The nanobody covered a mostly helical surface of a bacterial putative pterin-4-alpha-carbinolamine dehydratase, made up of the N-terminal tail, the first helix and the C-terminal helix. Every binding effect described here came from computed structures, and none was measured.

Target: MARMNERQIAAALRSLRGWKRDGGSFRRTFRRKDFAAAMGFVQSVALLAERMDHHPDIDIRWNTVTLVLSTRSEGGITHRDVDLAERINSLS

Starting nanobody: DVQLVESGGGLVQPGGSLRLSCAASESISGIVLMAWYRQGPGEQRELVAVILKDGIADYADSVKGRFTISRDNAKNMVYLLMSNLRPEDTAVYYCNRIYGKPWGQGTQVTVSS

Folding the sequences together gives this model.
């Protein structure tokens, strides 16, 4: 499947609690209690991403984790990004 | 852990139509993306159609304009209406959430002249 169009992206975002559109990507920031909790969350995300063979950009700043999802081979957002975002939401 | 049962496959002539059904064991109303896949002999499973929970759909280029995906969240059903079928549409068809596991047994569609 190719890159999603604007209507499809907007519809998906209505169902993706906490995620925002940032150009060609989805972005969400997660705050945890402390650094250890943030790293634990990152590990859960890493295991999920590896299982799906689809990986976010991850920025970790103490207790705050920012995830950015896109499909680089398609130059934008695909259904893979939507599914990963939904599954990440189910971790918390 | 959603178990899925596909049905509605069969033998059909080129140009014919079939409607596939997918019954889910649990509610699908909270699942953002449901999909149909197919796998031809000796091939990898490929994504054919996807549908968001609000009904917006997308299709692989090979089936666009011929196939229609729909979902009935209240009945936990996903459907694939296939029209103007071609021999290359011959495959076992599966429904699932995007990258879901496990897979059902699928339903065989055979298009032959």
């Amino acid at each position: 499947m190719a890159r999603m169009n604007e209507r499809q992206i907007a519809a998906a975002l209505r169902s993706l609690r906490g995620w925002k559109r940032d150009g060609g990507s989805f972005r969400r920031t997660f705050r945890r209690k402390d650094f250890a909790a943030a790293m634990g969350f990152v590990q859960s995300v890493a295991l999920l991403a590896e299982r799906m063979d689809h990986h976010p950009d991850i920025d970790i700043r103490w207790n705050t984790v920012t995830l950015v999802l896109s499909t680089r081979s398609e130059g934008g957002i695909t259904h893979r990004d939507v599914d990963l975002a939904e599954r990440i939401n189910s971790l918390s | 852990d959603v178990q899925l049962v596909e049905s509605g496959g069969g033998l059909v002539q080129p140009g014919g139509s079939l409607r596939l059904s997918c019954a889910a064991s649990e509610s699908i109303s909270g699942i953002v993306l449901m999909a149909w896949y197919r796998q031809g002999p000796g091939e990898q499973r490929e994504l054919v159609a996807v549908i968001l929970k609000d009904g917006i759909a997308d299709y692989a280029d090979s089936v666009k304009g011929r196939f229609t995906i729909s979902r009935d969240n209240a009945k936990n059903m996903v459907y694939l209406l296939m029209s103007n079928l071609r021999p290359e549409d011959t495959a076992v068809y599966y429904c699932n959430r995007i990258y879901g596991k496990p897979w059902g047994q699928g339903t065989q569609v055979t298009v032959s002249s």

Numbering was sequential along each chain, and all edits were in the nanobody. Its CDR2 lay along the target's tail and first helix (M1 to S15), CDR3 met the C-terminal helix (H79 to R87), and CDR1 touched both helices. The starting design served as the first baseline.

The first mutant was I56L + D58W, in CDR2. I56 had rested against target R7, and D58 against M1, Q8 and H79. The predicted effect was neutral, and the baseline stayed. L56 added target Q8, but W58 kept only H79, and nanobody V50 lost M1. The gain and losses may have cancelled.

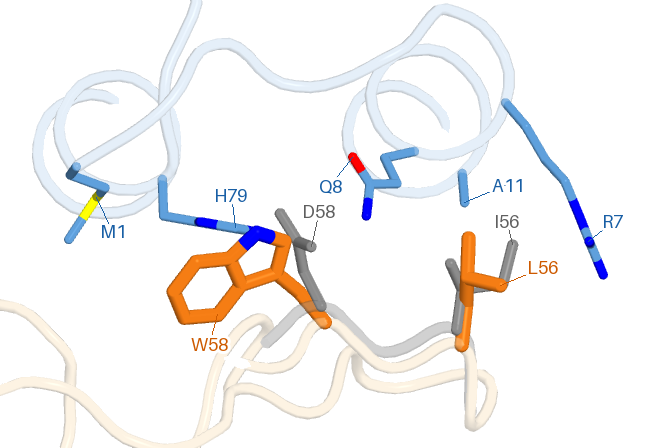
I56L + D58W, with old side chains in gray, new ones in orange and target M1, R7, Q8, A11 and H79 in blue. Only one of the repeated predictions is pictured each time, with dashes for its possible hydrogen bonds; some don't hold up in repeat predictions, and the text doesn't count them.

L33F + I98V changed CDR1's L33, which touched target H79 and V82, and CDR3's I98, which touched D83 and hydrogen-bonded to R87 through its backbone. The mutant underperformed badly in silico. No reliable binding mode emerged, so crowding by the phenyl ring and lost packing from the shorter valine both remained possible.

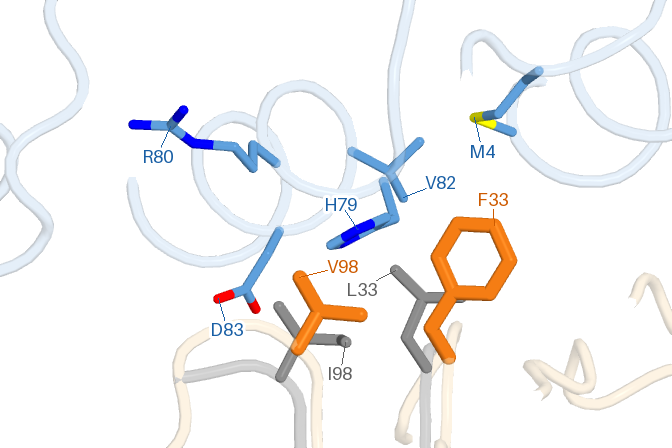
L33F + I98V with target H79, R80, V82 and D83.

In D58Q + G100Q + K101E, the old D58 lay against target M1, Q8 and H79, while CDR3's G100 and K101 only grazed R87 and R51, respectively. The predicted effect was strongly positive, and all three edits entered the baseline. Q58 kept M1 and Q8 and hydrogen-bonded to the target's A2 backbone. The nanobody's A57 backbone gained a hydrogen bond to Q8, and its framework L47 took over the H79 contact from V50. Q100 and E101 made little or no contact. Glutamine can donate a hydrogen bond where aspartate cannot, which may have helped, though no edit was tested alone.

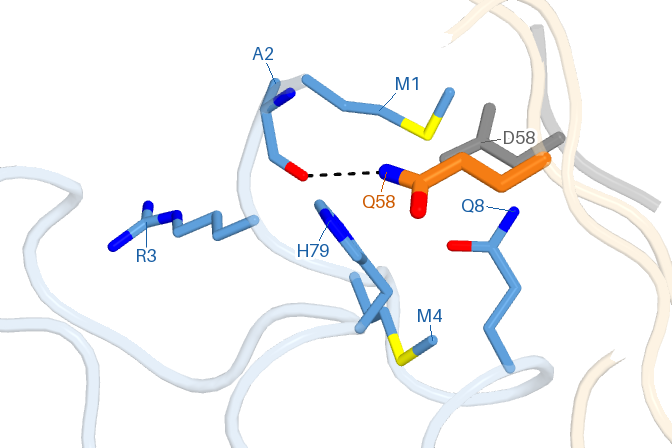
D58Q with target M1, A2, R3, M4, Q8 and H79.

L52Y + Q58D + I98G replaced CDR2's L52, which sat on target A11 and A12, along with Q58, the link to the tail, and I98, now against H79 and D83. In silico it underperformed by a wide margin. The nanobody shifted: D58 formed a salt bridge with target R7 and a hydrogen bond with Q8, and G98 bonded backbone to backbone with R80. Y52 still met the alanines, but nanobody L47 and V50 lost target M1. The new polar bonds apparently did not make up for the lost packing.

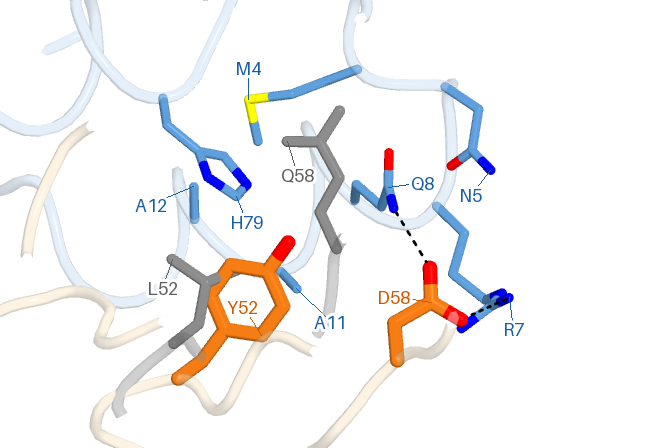
L52Y + Q58D with target M4, N5, R7, Q8, A11, A12 and H79.

L52Y + Q58D made the same changes opposite the target's alanines and tail while keeping I98. The predicted effect was again strongly negative, and the complex could not be modelled with confidence. This pair was therefore enough for a large loss without I98G.

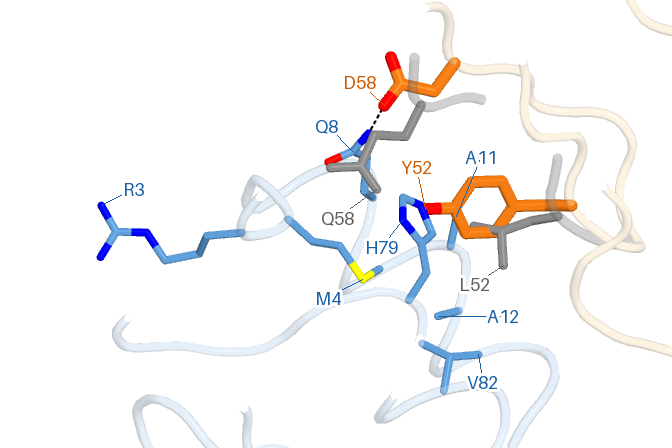
L52Y + Q58D with target R3, M4, Q8, A11, A12, H79 and V82.

L52Y + Y59R + Y99S combined the edit over target A11 and A12 with changes to CDR2's Y59, which brushed M1, and CDR3's Y99, which in this baseline lay against R51 and M52. It heavily underperformed in silico. Y52 now met target M4, A12 and V82, R59 stayed marginal, and S99 hydrogen-bonded to D83. Nanobody Q58 lost its packing against Q8, possibly because the bulky tyrosine nearby disturbed the fit.

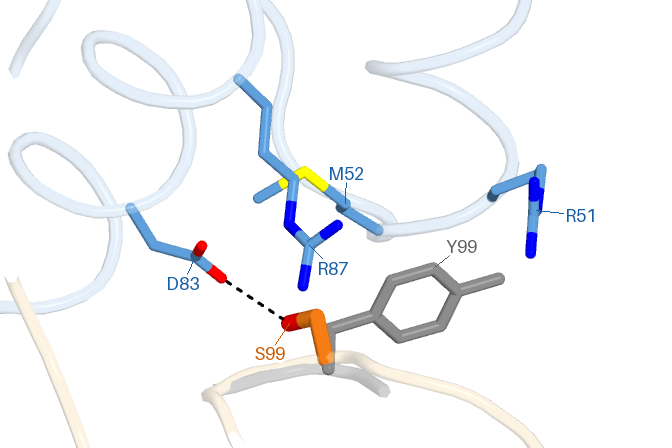
Y99S with target R51, M52, D83 and R87.

L33H + I56A altered two aliphatic contacts: L33 with target H79, V82 and D83, and I56 with R7, Q8 and A11. A large negative effect was predicted, with no dependable placement of the nanobody. A polar ring at 33 and a lone methyl at 56 could each have weakened hydrophobic packing.

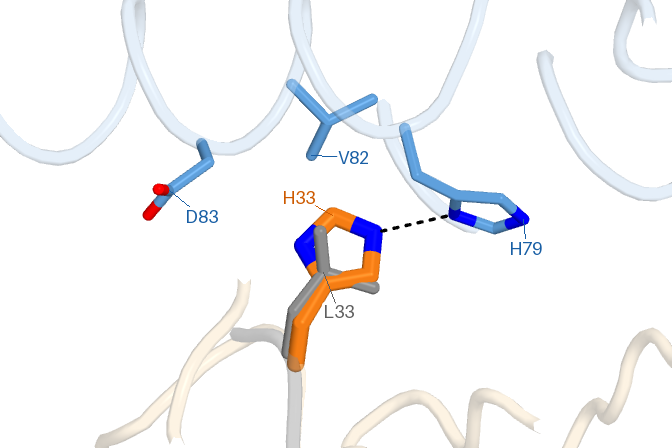
L33H with target H79, V82 and D83.

Y59G + Y99F exchanged the tyrosine at the edge of target M1 and the one against R51 and M52. This mutant underperformed severely in silico. F99 touched target M52 and R80, G59 remained peripheral, and nanobody Q58 again lost Q8. A flexible glycine may have loosened the strand carrying Q58.

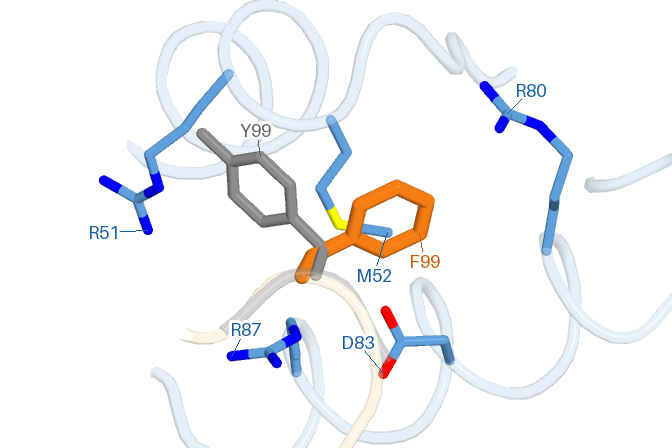
Y99F with target R51, M52, R80, D83 and R87.

L52V + I98Y shortened the side chain over target A11 and A12 and enlarged the one against H79 and D83. The predicted effect was negative. Y98 kept the old contacts and added target R80, and nanobody Q58 gained a hydrogen bond to H79, but V52 scarcely reached the alanines. Valine was probably too short to cover such small residues.

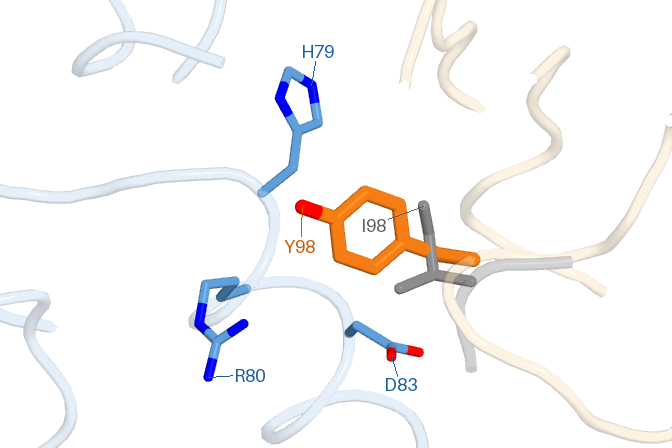
I98Y with target H79, R80 and D83.

In Q58V + Y59V + Y99Q, the outgoing residues were Q58, bonded to the target's A2 backbone, Y59, skimming M1, and Y99, against R51 and M52. The predicted effect was large and negative. V58 still touched target M1 and Q8 but could not make the hydrogen bond, a plausible part of the cost. V59 stayed marginal, and Q99 had no lasting contact.

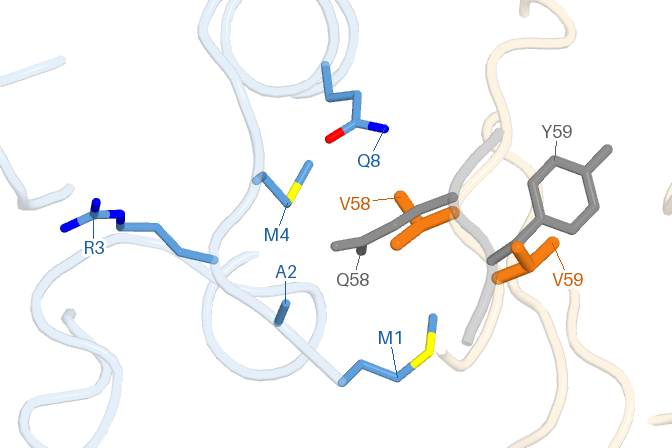
Q58V + Y59V with target M1, A2, R3, M4 and Q8.

D54S + I98L changed CDR2's D54, the salt-bridge partner of target R14, and I98, beside H79 and D83. The pair underperformed in silico. L98 reproduced the isoleucine's contacts, whereas S54 only brushed target A11, making the lost charge pair the likelier cause.

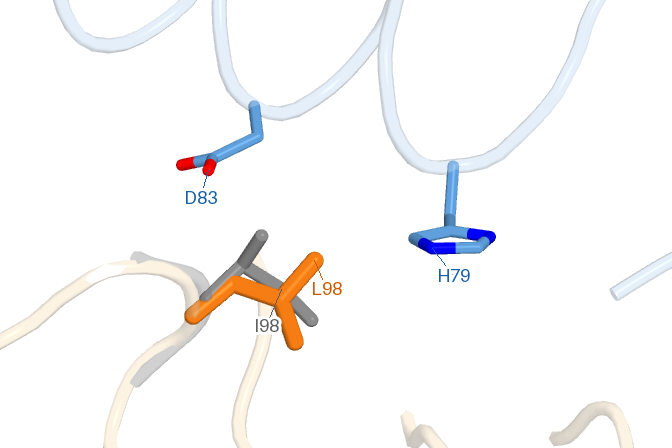
I98L with target H79 and D83.

G30D + I31L + V32I fell within CDR1. G30 and I31 had grazed target E86, while V32 touched S15 and E86 and hydrogen-bonded to E86 through its backbone. The effect was predicted to be negative. D30 and L31 stayed peripheral and I32 added target L16, but nanobody L52 traded A12 for Q8 and I56 lost A11. The larger isoleucine may have nudged CDR2, and D30 may have been repelled by E86.

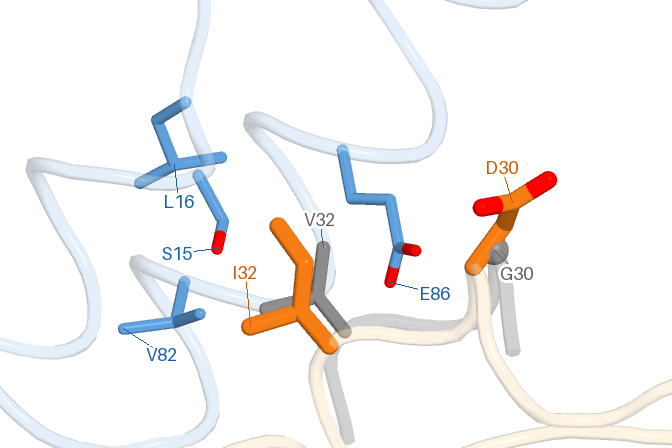
V32I and G30D with target S15, L16, V82 and E86.

K53H + I56D replaced CDR2's K53, in light contact with target S15, and I56, which covered R7, Q8 and A11. In silico, the mutant underperformed sharply. H53 hydrogen-bonded to target S15 and D56 formed a salt bridge with R7, yet nanobody V32 lost S15, L52 lost A11, and D54 lost its bridge to R14. The new polar pairs seemed a poor exchange for the existing fit.

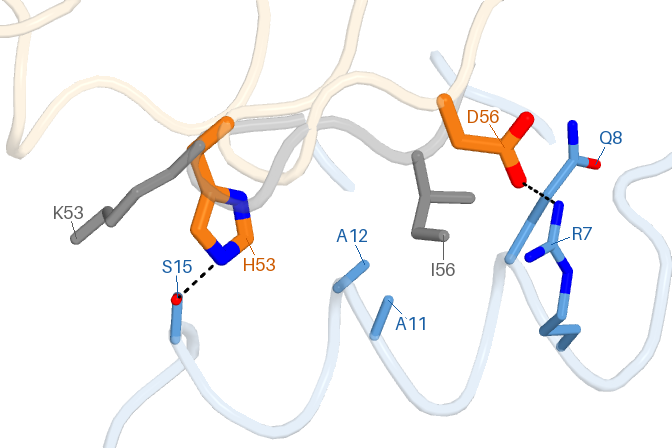
I56D + K53H with target R7, Q8, A11, A12 and S15.

I31R + Y99E placed charges where I31 had skimmed target E86 and Y99 had leaned on R51 and M52. The predicted effect was negligible, and the baseline was kept. R31 remained marginal and E99 had no persistent partner, while nanobody Q58 gained a hydrogen bond to the target's R3 backbone. The tyrosine's packing thus appeared dispensable, at least with an acid in its place.

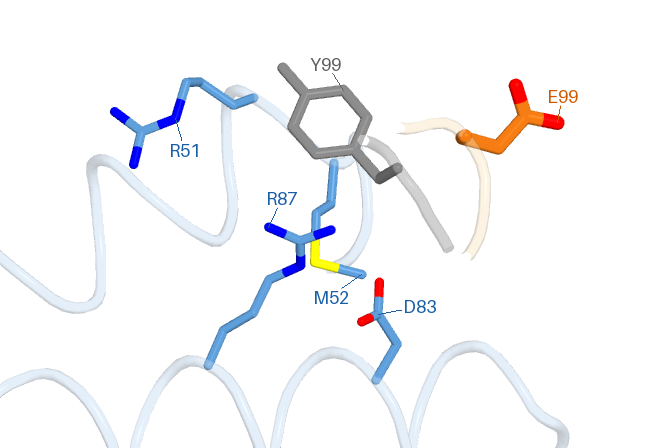
Y99E with target R51, M52, D83 and R87.

L52K + Y99F changed the leucine over target A11 and A12 and the tyrosine against R51 and M52. The predicted effect was strongly negative, and the modelled arrangement was too uncertain to interpret. The alanines offered no partner for a lysine's charge, although F99 could also have contributed.

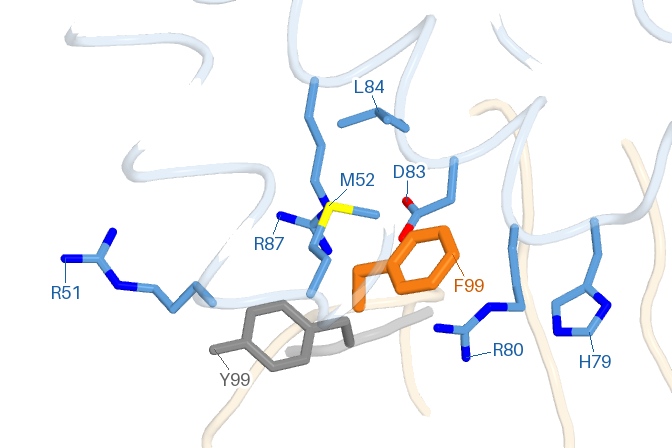
Y99F, laid onto the baseline's pose, with target R51, M52, H79, R80, D83, L84 and R87.

V32I + Y99L altered V32, at target S15 and E86, and Y99, at R51 and M52. It underperformed in silico. I32 again added target L16, while L99 only skirted M52, D83 and R87. Both mutants carrying I32 lost ground, hinting that its extra bulk did not help, but the contacts gave no clear explanation.

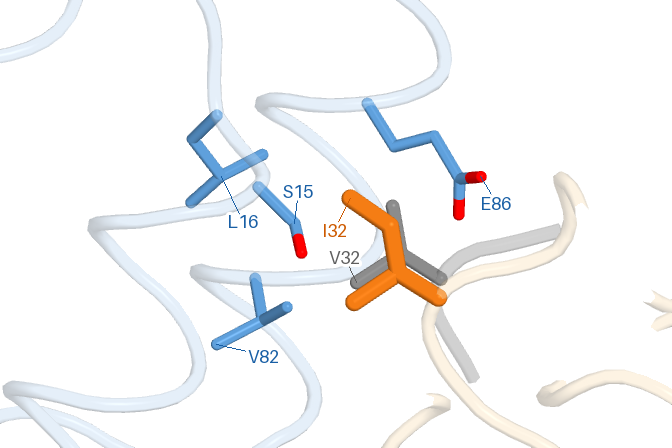
V32I with target S15, L16, V82 and E86.

L33M + R97A + I98L all faced the C-terminal helix. L33 had touched target H79, V82 and D83, and I98 had touched H79 and D83. CDR3's R97 formed a salt bridge with target E86 while lying near the like-charged R87. A negative effect was predicted. M33 preserved the leucine's contacts, L98 lost H79, and A97 gave up the bridge. Any relief of repulsion from R87 was apparently outweighed.

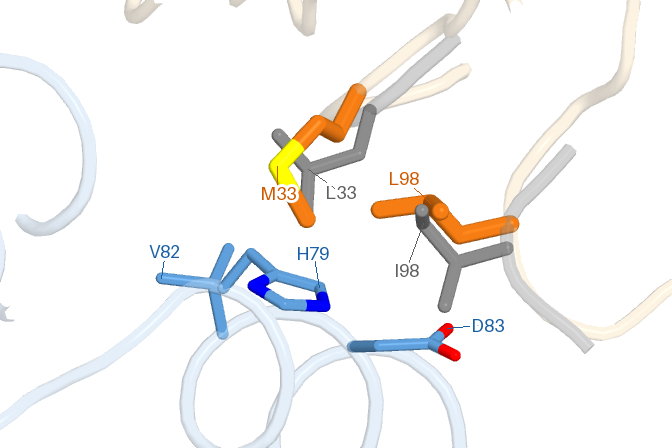
L33M + I98L with target H79, V82 and D83.

Q58A + I98E trimmed the side chain that met target M1, A2 and Q8 and charged the one against H79 and D83. The mutant underperformed greatly in silico, and no trustworthy complex was obtained. Alanine could not make the side-chain hydrogen bond to the tail, and glutamate may have been repelled by target D83.

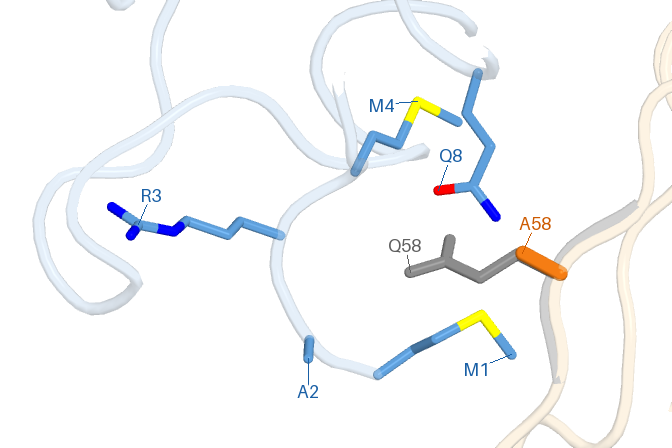
Q58A, laid onto the baseline's pose, with target M1, A2, R3, M4 and Q8.

Y99D + Q100T changed neighbors in CDR3, where Y99 lay against target R51 and M52 and Q100 grazed R87. It outperformed the baseline in silico, and both edits were kept. T100 hydrogen-bonded to target R87 and nanobody Q58 gained a bond to the R3 backbone, while L33 lost D83. D99 had no stable contact, though its charge may have suited the nearby target arginines. The new hydrogen bonds may explain the gain, but the two edits were not separated.

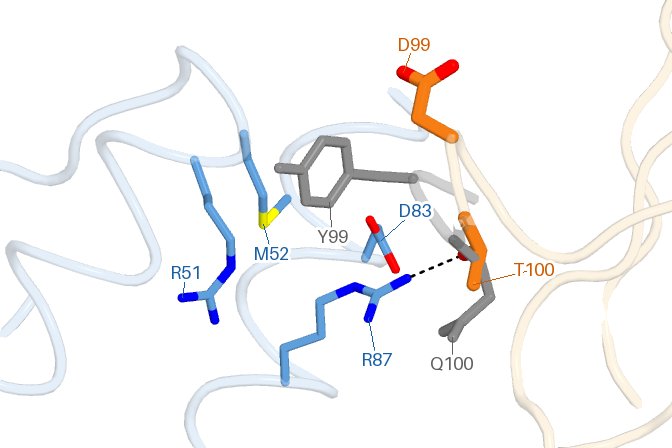
Y99D + Q100T with target R51, M52, D83 and R87.

That mutant was the best design overall. It carried D58Q + Y99D + G100T + K101E relative to the start, far outperformed it in silico, and had a confidently predicted interface.

Final nanobody: DVQLVESGGGLVQPGGSLRLSCAASESISGIVLMAWYRQGPGEQRELVAVILKDGIAQYADSVKGRFTISRDNAKNMVYLLMSNLRPEDTAVYYCNRIDTEPWGQGTQVTVSS

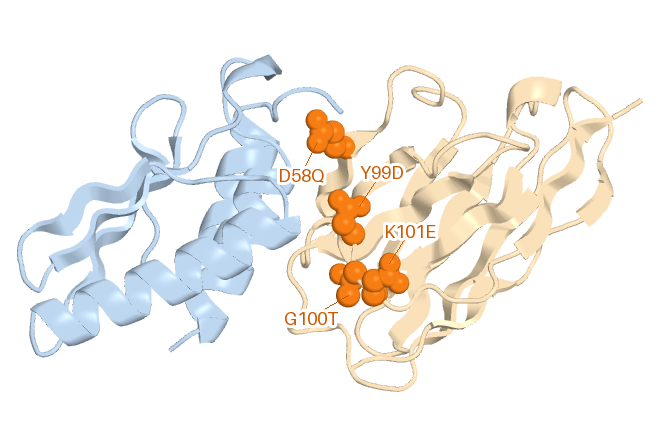
The final complex, with the target in pale blue, the nanobody in pale orange and side chains that differ from the start as orange spheres.

For this target, the predictions favored medium-sized aliphatic side chains against the helices: nanobody V32 at target S15 and E86, L33 at H79 and V82, L52 over A11 and A12, I56 along R7, Q8 and A11, and I98 at H79 and D83. They favored glutamine at nanobody 58, bonding to the backbone of the target's tail while L47 and V50 covered M1. The preferred polar partners were nanobody D54 for target R14, R97 for E86 and T100 for R87, with an acid tolerated at nanobody 99.

Since edits always came in groups, the things to avoid were also inferences. The predictions disfavored mutants with a ring at nanobody 33, extra bulk at 32, an aromatic, charged or shorter residue at 52, a small or acidic one at 56, or any tested replacement of Q58, Y59 or I98. They also disfavored giving up either salt bridge, and new polar contacts did not rescue designs that lost their packing against the target's tail or first helix.